The binder covers a surface of an archaeal phenylacetic acid degradation protein that is made largely of loops, with short stretches of strand and helix. Aromatic rings and prolines lie there among charged side chains and exposed backbone. All structures and binding effects described here are computational predictions, made without experimental measurement.

Target sequence: MTEDTAFHPTFPGFGRMVGLRPVEYGDGECTVEVEVKEAHLNAGGVAHGGLHATLLDTALGGALLSLVRPEEWCATAEIVVSYIRPSTEGMTLTANGKVVKRGKSIAHMEGEIRDSEGRLIATAKGTWAIWKVD

Starting minibinder: MSVAELLATSDNEDVRESYRLILEILEEAKTADPEERKRLADLAHWFYNIIKGAYPATNFEVIRELHDDMEAELNQ

The predicted pose of the binder on its target:
Amino acid sequence: MTEDTAFHPTFPGFGRMVGLRPVEYGDGECTVEVEVKEAHLNAGGVAHGGLHATLLDTALGGALLSLVRPEEWCATAEIVVSYIRPSTEGMTLTANGKVVKRGKSIAHMEGEIRDSEGRLIATAKGTWAIWKVD
Amino acid sequence: MSVAELLATSDNEDVRESYRLILEILEEAKTADPEERKRLADLAHWFYNIIKGAYPATNFEVIRELHDDMEAELNQ
């Protein structure tokens, strides 16, 4: 059991505010985690759909970022989330994103969130814009 | 002003924090085994891309120098 001794940074800014944790990044794939806290819950006592969308946007975007060249920038154009199963306080949600196809100016990504038991929580498909500057 | 000073004193909190995290990652990498070093290198590149996102493309020199310094440290 060596996981407790590994260095585990946190995201800055918005990612820190939400509580996102980077897990893996590279080669067109990205893994991000979050623990569901009381602050994430809606009035019904389950995680707000915005939590899942934020987690997936970060994982899909990270997957593309791992492939962009130094002269390229990218930004989310569209993300579509399907919510499959509710999430409750105390759960750890793990999002896995991957680049499906990296075109010249548009990239296509997909991803999913699973809980610690491997149950499917949500899925996403998305498109990102890519551009270069002079 | 050096790129290190520029990033460390940036008015943009995300830039400052991401740069600090890169420095921490580089320090951890000095004593990491090869598998952990690879993971840390990948995370450093992610925070580099966060910083890059905060700079318009016209500041490419700052971003290029950060990248080159980071790679030099990781390849020791």
């Amino acid at each position: 059991m060596t996981e407790d001794t590994a260095f585990h940074p946190t995201f800055p800014g918005f990612g820190r505010m939400v509580g996102l944790r980077p897990v893996e990044y590279g080669d067109g794939e990205c893994t991000v985690e979050v623990e569901v806290k009381e602050a994430h819950l809606n009035a019904g006592g389950v995680a707000h759909g915005g939590l899942h969308a934020t987690l997936l946007d970060t994982a899909l975007g990270g997957a593309l970022l791992s492939l962009v060249r130094p002269e390229e920038w990218c930004a989310t154009a569209e993300i579509v989330v399907s919510y499959i199963r509710p999430s409750t306080e105390g759960m750890t949600l793990t999002a896995n994103g991957k680049v499906v196809k990296r075109g010249k100016s548009i990239a296509h990504m997909e991803g999913e969130i699973r809980d610690s038991e491997g149950r499917l929580i949500a899925t996403a498909k998305g498109t990102w814009a890519i551009w270069k500057v002079d | 002003m050096s790129v290190a000073e520029l990033l460390a004193t940036s008015d943009n909190e995300d830039v400052r924090e991401s740069y600090r995290l890169i420095l921490e990652i580089l320090e951890e990498a000095k004593t990491a085994d090869p598998e952990e070093r690879k993971r840390l290198a990948d995370l450093a590149h992610w925070f580099y891309n966060i910083i890059k996102g905060a700079y318009p493309a016209t500041n490419f020199e700052v971003i290029r120098e950060l990248h080159d310094d980071m790679e030099a440290e990781l390849n020791q």

In the starting design, the binder's third helix lies across target P9, F11, Y25 and W73. Its second helix meets F7, P12 and R16, and its fourth reaches P70. Each mutant is built on, and compared with, the working design, meaning the best so far. Binder residues are referred to by position, while labels such as Y25 always belong to the target.

## Position 49

Changing N to Q at position 49 is predicted to be harmless. The longer amide keeps the packing and backbone hydrogen bond with target L65 but gives up the hydrogen bond to Y25. The binder's histidine 45 now bonds to Y25, which may compensate. The starting sequence remains the working design.

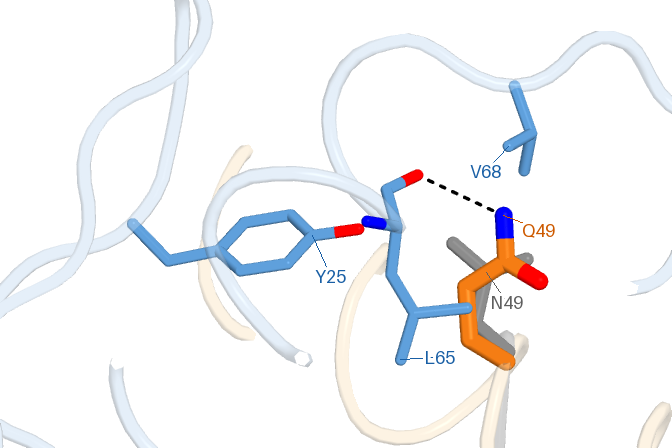
N to Q at position 49 beside target Y25, L65 and V68, with the old side chain gray, the new one orange and target residues blue. The close-ups each come from a single predicted structure, whose polar contacts are dashed; the text goes by what most predictions agree on, which may be fewer bonds.

## Positions 21 and 56

A mutant combining L to R at position 21 with P to I at position 56 ranks level with the working design and is not kept. Isoleucine packs against target W73 and V133, where proline only grazed W73, while position 21 stays marginal. The binder shifts, and its aspartate 14 replaces glutamate 17 against P12 and R16, so gains and losses may cancel.

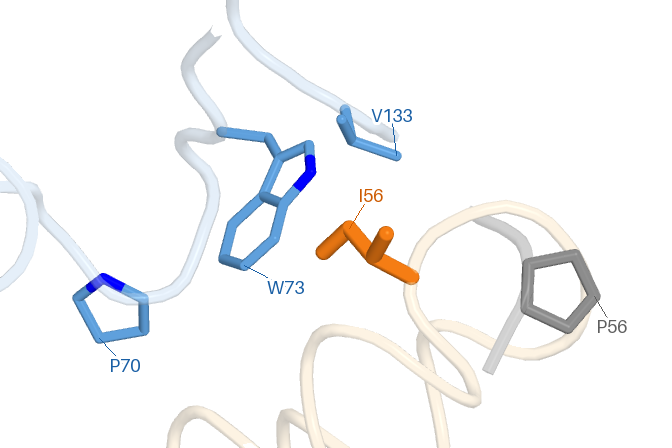
P to I at position 56 near target P70, W73 and V133, with the old binder laid onto the new pose.

## Positions 47 and 52

With F to R at position 47 and K to I at position 52, the design ranks far lower and has no reliable placement on the target. The phenylalanine lay against target P9, F11 and P12, a nonpolar patch ill suited to a charge. The lysine bonded to the backbone of R69, P70 and E72, which isoleucine's side chain cannot do. Either loss could be responsible, and both mutations are discarded.

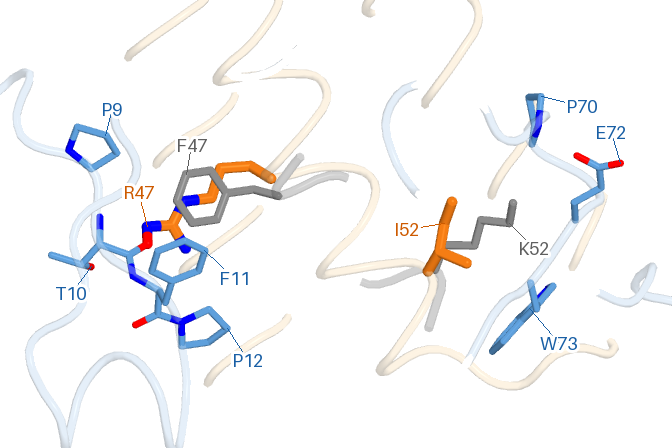
F to R at position 47 and K to I at position 52, with target P9 to P12, P70, E72 and W73.

## Positions 46, 50 and 59

Together, W to F at position 46, I to G at position 50 and N to D at position 59 are predicted to be harmful. Phenylalanine retains target F11 and Y25 but loses tryptophan's reach to P22, C30, V32, T58 and G62. Glycine abandons F11 and P12, and position 59 has no lasting contact either way. Reduced nonpolar packing is the likely cost, and the working design stands.

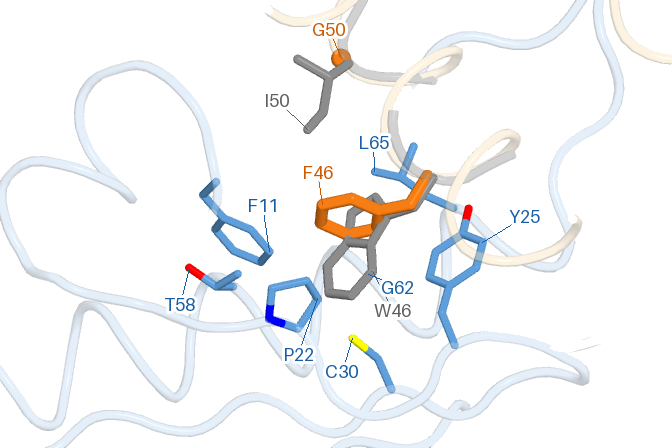
W to F at position 46 and I to G at position 50, with target F11, P22, Y25, C30, T58, G62 and L65.

## Positions 13, 17 and 45

The next mutant carries E to A at position 13, E to K at position 17 and H to Y at position 45, and it ranks lower. Both glutamates formed salt bridges with target R16, and neither replacement can. Position 45 only brushes Y25, before and after. The result suggests that R16 favors an acidic partner, and the mutant is dropped.

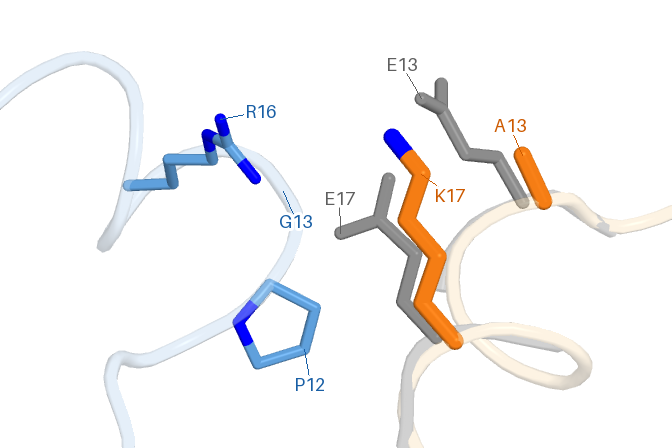
E to A at position 13 and E to K at position 17, beside target P12, G13 and R16.

## Position 46

On its own, W to F at position 46 ranks lower and is rejected. The smaller ring again holds only target F11 and Y25, and the binder's lysine 52 stops packing on P70. In this pose, tryptophan appears to fill a recess toward C30, T58 and G62 that phenylalanine leaves open.

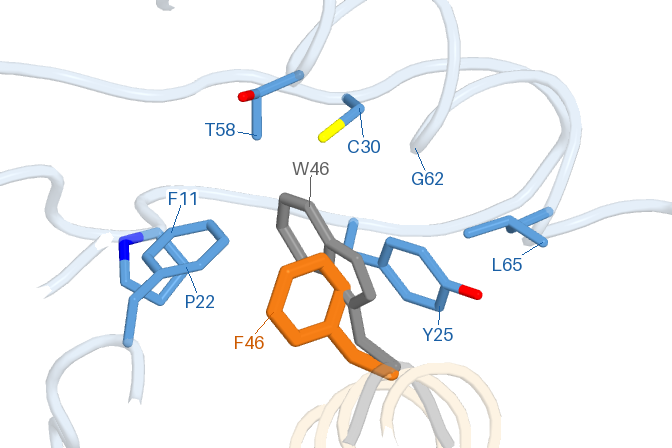
W to F at position 46 among target F11, P22, Y25, C30, T58, G62 and L65.

## Positions 25 and 42

Pairing I to F at position 25 with D to H at position 42 is predicted to be harmless, and the working design is unchanged. The new phenylalanine packs on target P9, where isoleucine met F7. Histidine keeps the packing on Y25, bonds to its backbone and reaches G26. Contacts lost at binder positions 39, 43 and 46 may offset these additions.

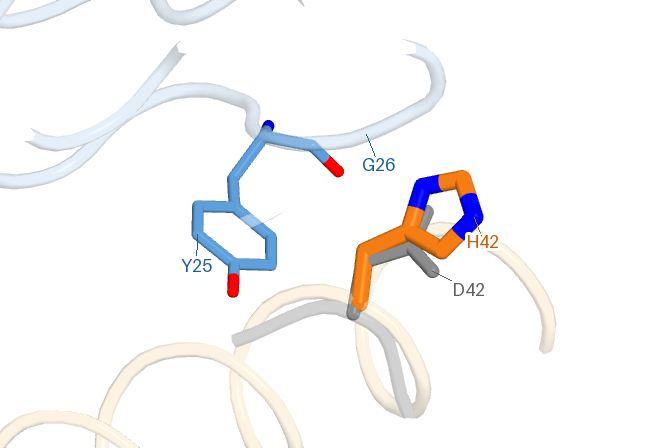
D to H at position 42 beside target Y25 and G26.

## Positions 17, 39 and 50

The combination of E to P at position 17, R to Q at position 39 and I to A at position 50 is predicted to be very harmful, leaving no dependable pose. The original residues supplied a salt bridge to target R16, a hydrogen bond to the F7 backbone and packing on F11 and P12, respectively. Proline may also disrupt the second helix. The causes cannot be separated, and nothing is retained.

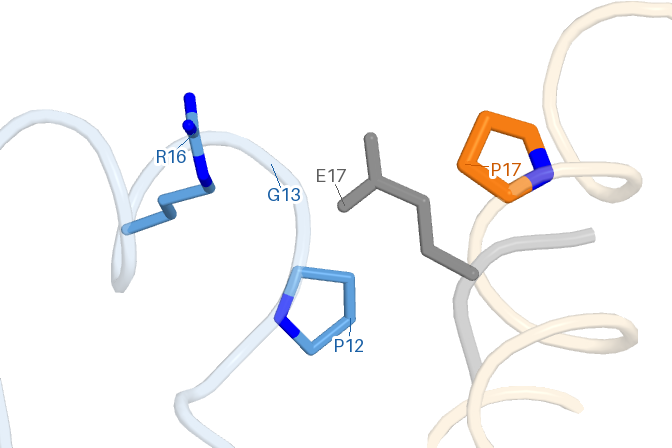
E to P at position 17 near target P12, G13 and R16.

## Positions 28, 52 and 56

Introducing E to I at position 28, K to R at position 52 and P to V at position 56 gives a mutant that ranks lower and is set aside. Position 28 loses target F7, while valine gains packing on W73. Arginine still bonds to the P70 and E72 backbone but loses the R69 bond and the packing on P70. Lysine may fit this loop more closely, although the pose also shifts.

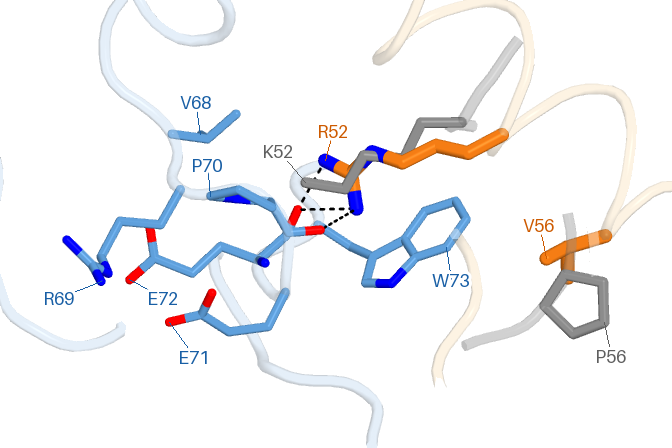
K to R at position 52 and P to V at position 56, along target V68 to W73.

## Positions 46, 48 and 56

With W to F at position 46, Y to F at position 48 and P to I at position 56, the mutant ranks higher and becomes the working design. The binder shifts, and phenylalanine 46 now meets target P9 and P22 as well as F11 and Y25. Isoleucine packs on W73 and V133, position 48 has no persistent contact, and aspartate 14 takes over the salt bridge to R16 from glutamate 17.

Phenylalanine 46 ranked lower alone, and isoleucine 56 brought no gain in its earlier pairing. The benefit therefore seems to depend on the combination, perhaps because the shifted pose suits the smaller ring.

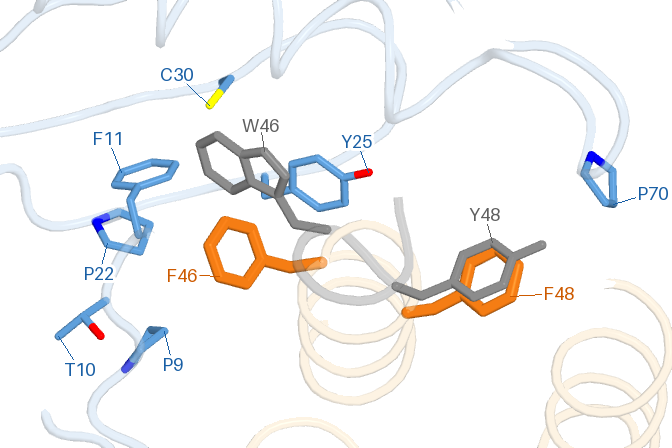
W to F at position 46 and Y to F at position 48, with target P9 to F11, P22, Y25, C30 and P70.

## Positions 14 and 49

A mutant with D to Y at position 14 and N to D at position 49 ranks far lower and is discarded. Tyrosine packs on target P12 and G13 and bonds to the F14 backbone, but cannot form aspartate's salt bridge to R16. Aspartate 49 keeps the bond to Y25 while placing a charge against nonpolar L65. The pose moves, restoring the binder's glutamates to R16 but breaking a salt bridge between its lysine 38 and target D27. Either mutation could be the cause.

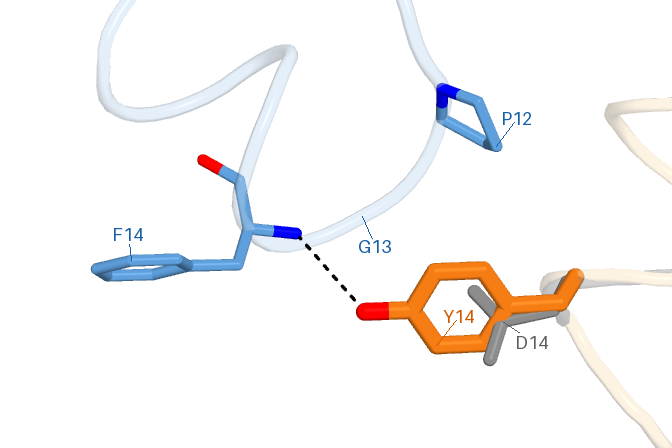
D to Y at position 14 beside target P12, G13 and F14, with the old binder laid onto the new pose.

## Position 21

Taken alone, L to R at position 21 is predicted to be harmless but is not adopted. Leucine only skimmed target F7, whereas arginine bonds to the T5 backbone and packs on A6. The binder's glutamate 24 meanwhile loses F7, so the exchange appears roughly even.

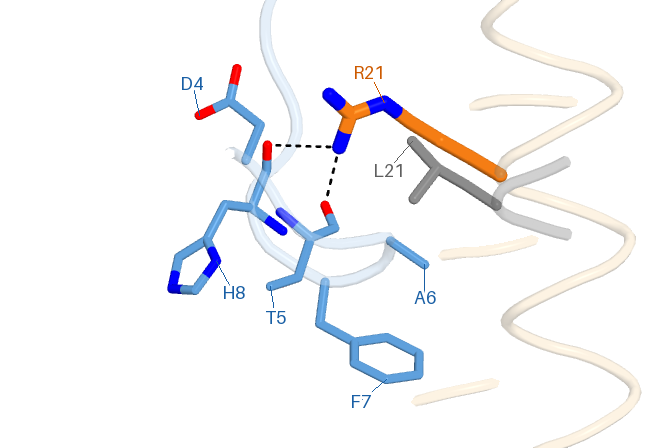
L to R at position 21 alongside target D4 to H8.

## Position 60

The single mutation F to L at position 60 is predicted to be helpful and joins the working design. Phenylalanine packed on target P70 and E71. Leucine keeps only E71, but the binder's isoleucine 63 now reaches P70. The smaller side chain may let the fourth helix settle more comfortably against this loop.

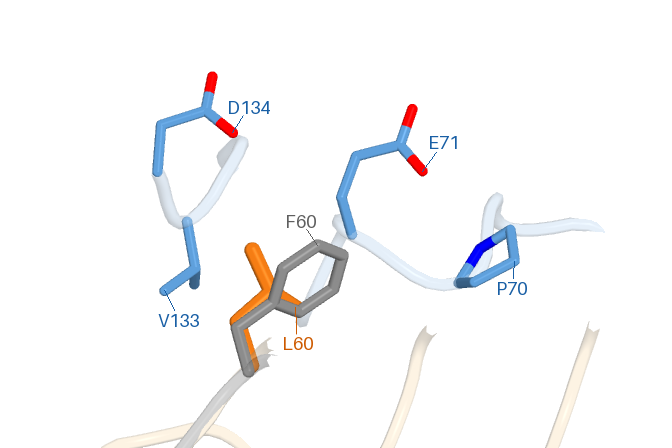
F to L at position 60 near target P70, E71, V133 and D134.

## Position 47

Replacing F with W at position 47 ranks lower, so phenylalanine stays. Both rings pack on target P9, but with tryptophan, binder positions 43 and 46 lose P9 and position 24 loses F7. The larger ring probably crowds its neighbours away from the loop.

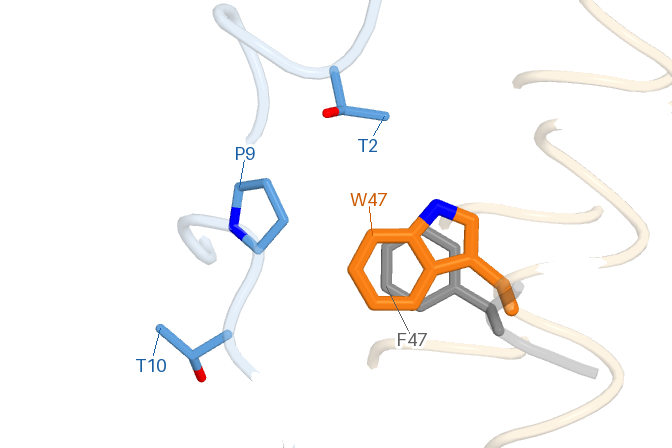
F to W at position 47 near target T2, P9 and T10.

## Position 48

Reverting F to Y at position 48 leaves the ranking essentially unchanged, and the working design keeps phenylalanine. Either ring makes only glancing contact with target P70. This suggests that the earlier gain owed more to positions 46 and 56 than to removing this hydroxyl.

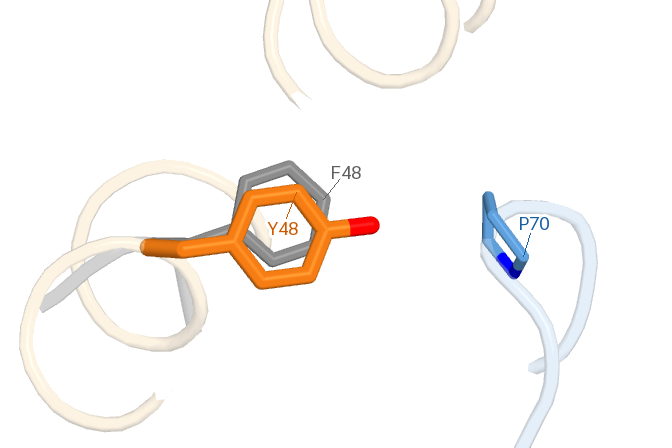
F to Y at position 48 beside target P70.

## Positions 49 and 67

Combining N to T at position 49 with H to L at position 67 is predicted to be severely harmful, and no trustworthy pose remains. Asparagine bonded to target Y25, and histidine packed on P70. Threonine's branched side chain may sit poorly in the helix, but the leucine could equally be at fault. Neither is carried forward.

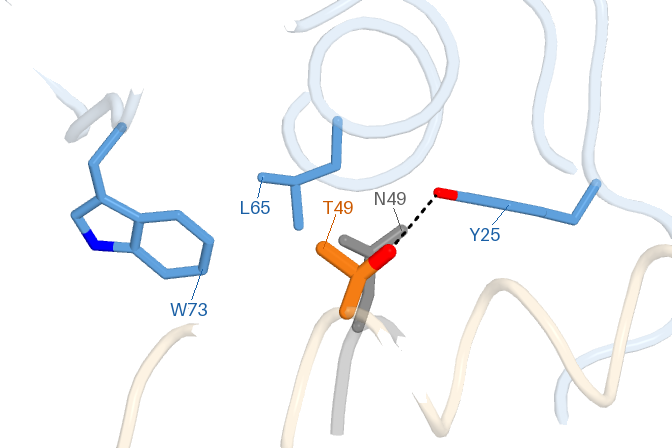
N to T at position 49 near target Y25, L65 and W73.

## Positions 42, 56 and 64

With D to S at position 42, I to L at position 56 and R to K at position 64, the design ranks far lower and is rejected. Serine removes a negative charge near target D27 and bonds to the Y25 backbone. Leucine adds E71 to the packing on W73 and V133, while lysine loses arginine's faint touch on E71. These local changes do not explain the drop. A shift in pose may, since it breaks the salt bridges from binder positions 14 and 38, although glutamate 13 returns to R16.

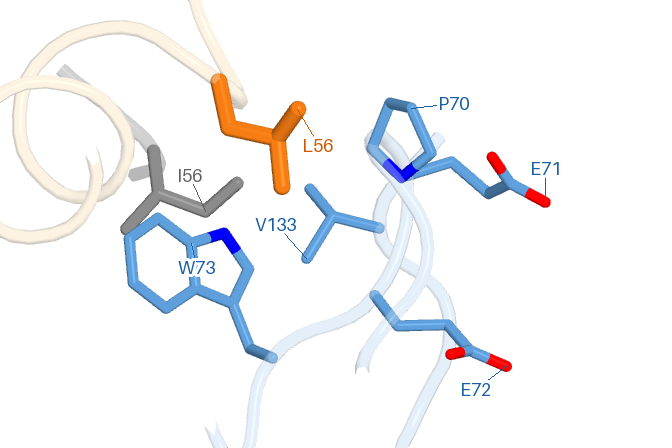
I to L at position 56 among target P70 to W73 and V133.

## Positions 10 and 64

Together, S to D at position 10 and R to L at position 64 rank higher, giving a new working design. Position 10 lies in a binder loop with no stable target contact before or after. Leucine packs on target P70 and E71, where arginine scarcely reached E71. Nonpolar packing on the proline ring is a plausible explanation, though neither mutation is tested alone.

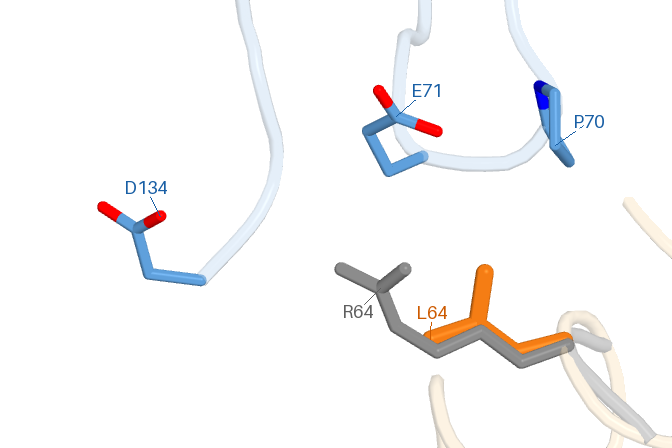
R to L at position 64 beside target P70, E71 and D134.

## Positions 42 and 49

The pair D to S at position 42 and N to S at position 49 is predicted to be harmless and is not taken up. Serine 42 removes the like charge near target D27 but loses most contact with Y25, and the salt bridge from binder lysine 38 to D27 disappears. Serine 49 trades the Y25 hydrogen bond for packing on L65. That bond thus seems dispensable, as it did with glutamine.

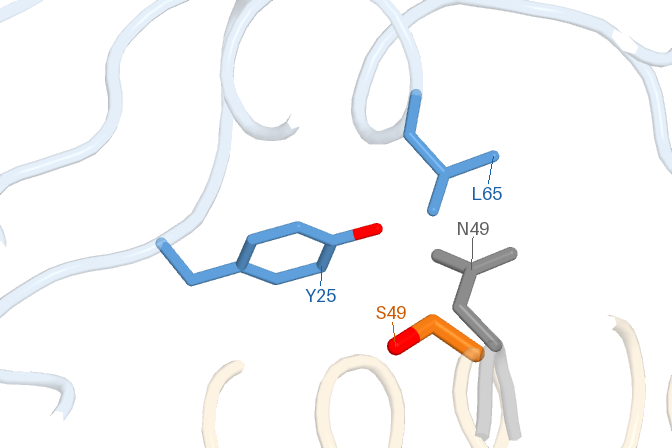
N to S at position 49 beside target Y25 and L65.

## The resulting design

The best design overall ranks far higher than the start and has a confidently predicted interface. It carries aspartate at position 10, phenylalanine at 46 and 48, isoleucine at 56, and leucine at 60 and 64.

Final sequence: MSVAELLATDDNEDVRESYRLILEILEEAKTADPEERKRLADLAHFFFNIIKGAYIATNLEVILELHDDMEAELNQ

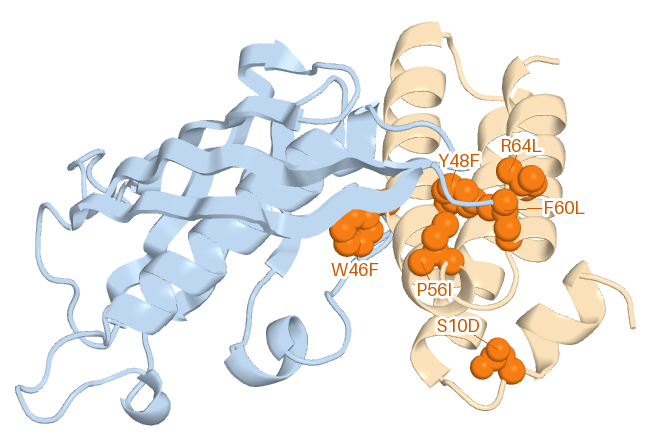
The whole final complex, with the target pale blue, the binder pale orange and side chains that differ from the start as orange spheres.

The predictions favor a nonpolar face on the binder's third helix, with leucine 43, phenylalanines 46 and 47 and isoleucine 50 covering target F7 to P12, and position 46 also reaching P22 and Y25. Ring size depends on the pose, since tryptophan is preferred at position 46 in the starting design, whereas phenylalanine serves alongside isoleucine 56, which packs on W73 and V133. Around target P70 and E71, the favored residues are leucines at positions 60 and 64, supported by isoleucine 63 and histidine 67.

The favored polar anchors are lysine 52 against the backbone of target R69, P70 and E72, and an acidic residue facing R16, here aspartate 14. Lysine 38 also pairs with D27, although that bridge can be lost without a predicted penalty. Positions 21, 42 and 48 tolerate some variation, and position 49 accepts glutamine or serine in the mutants tried.

The clearest single change to avoid is enlarging position 47 to tryptophan. On the less direct evidence of combined mutations, the predictions also disfavor placing a charge at position 47, shrinking position 50, replacing lysine 52, putting aspartate or threonine at position 49, and removing the acidic partners of target R16.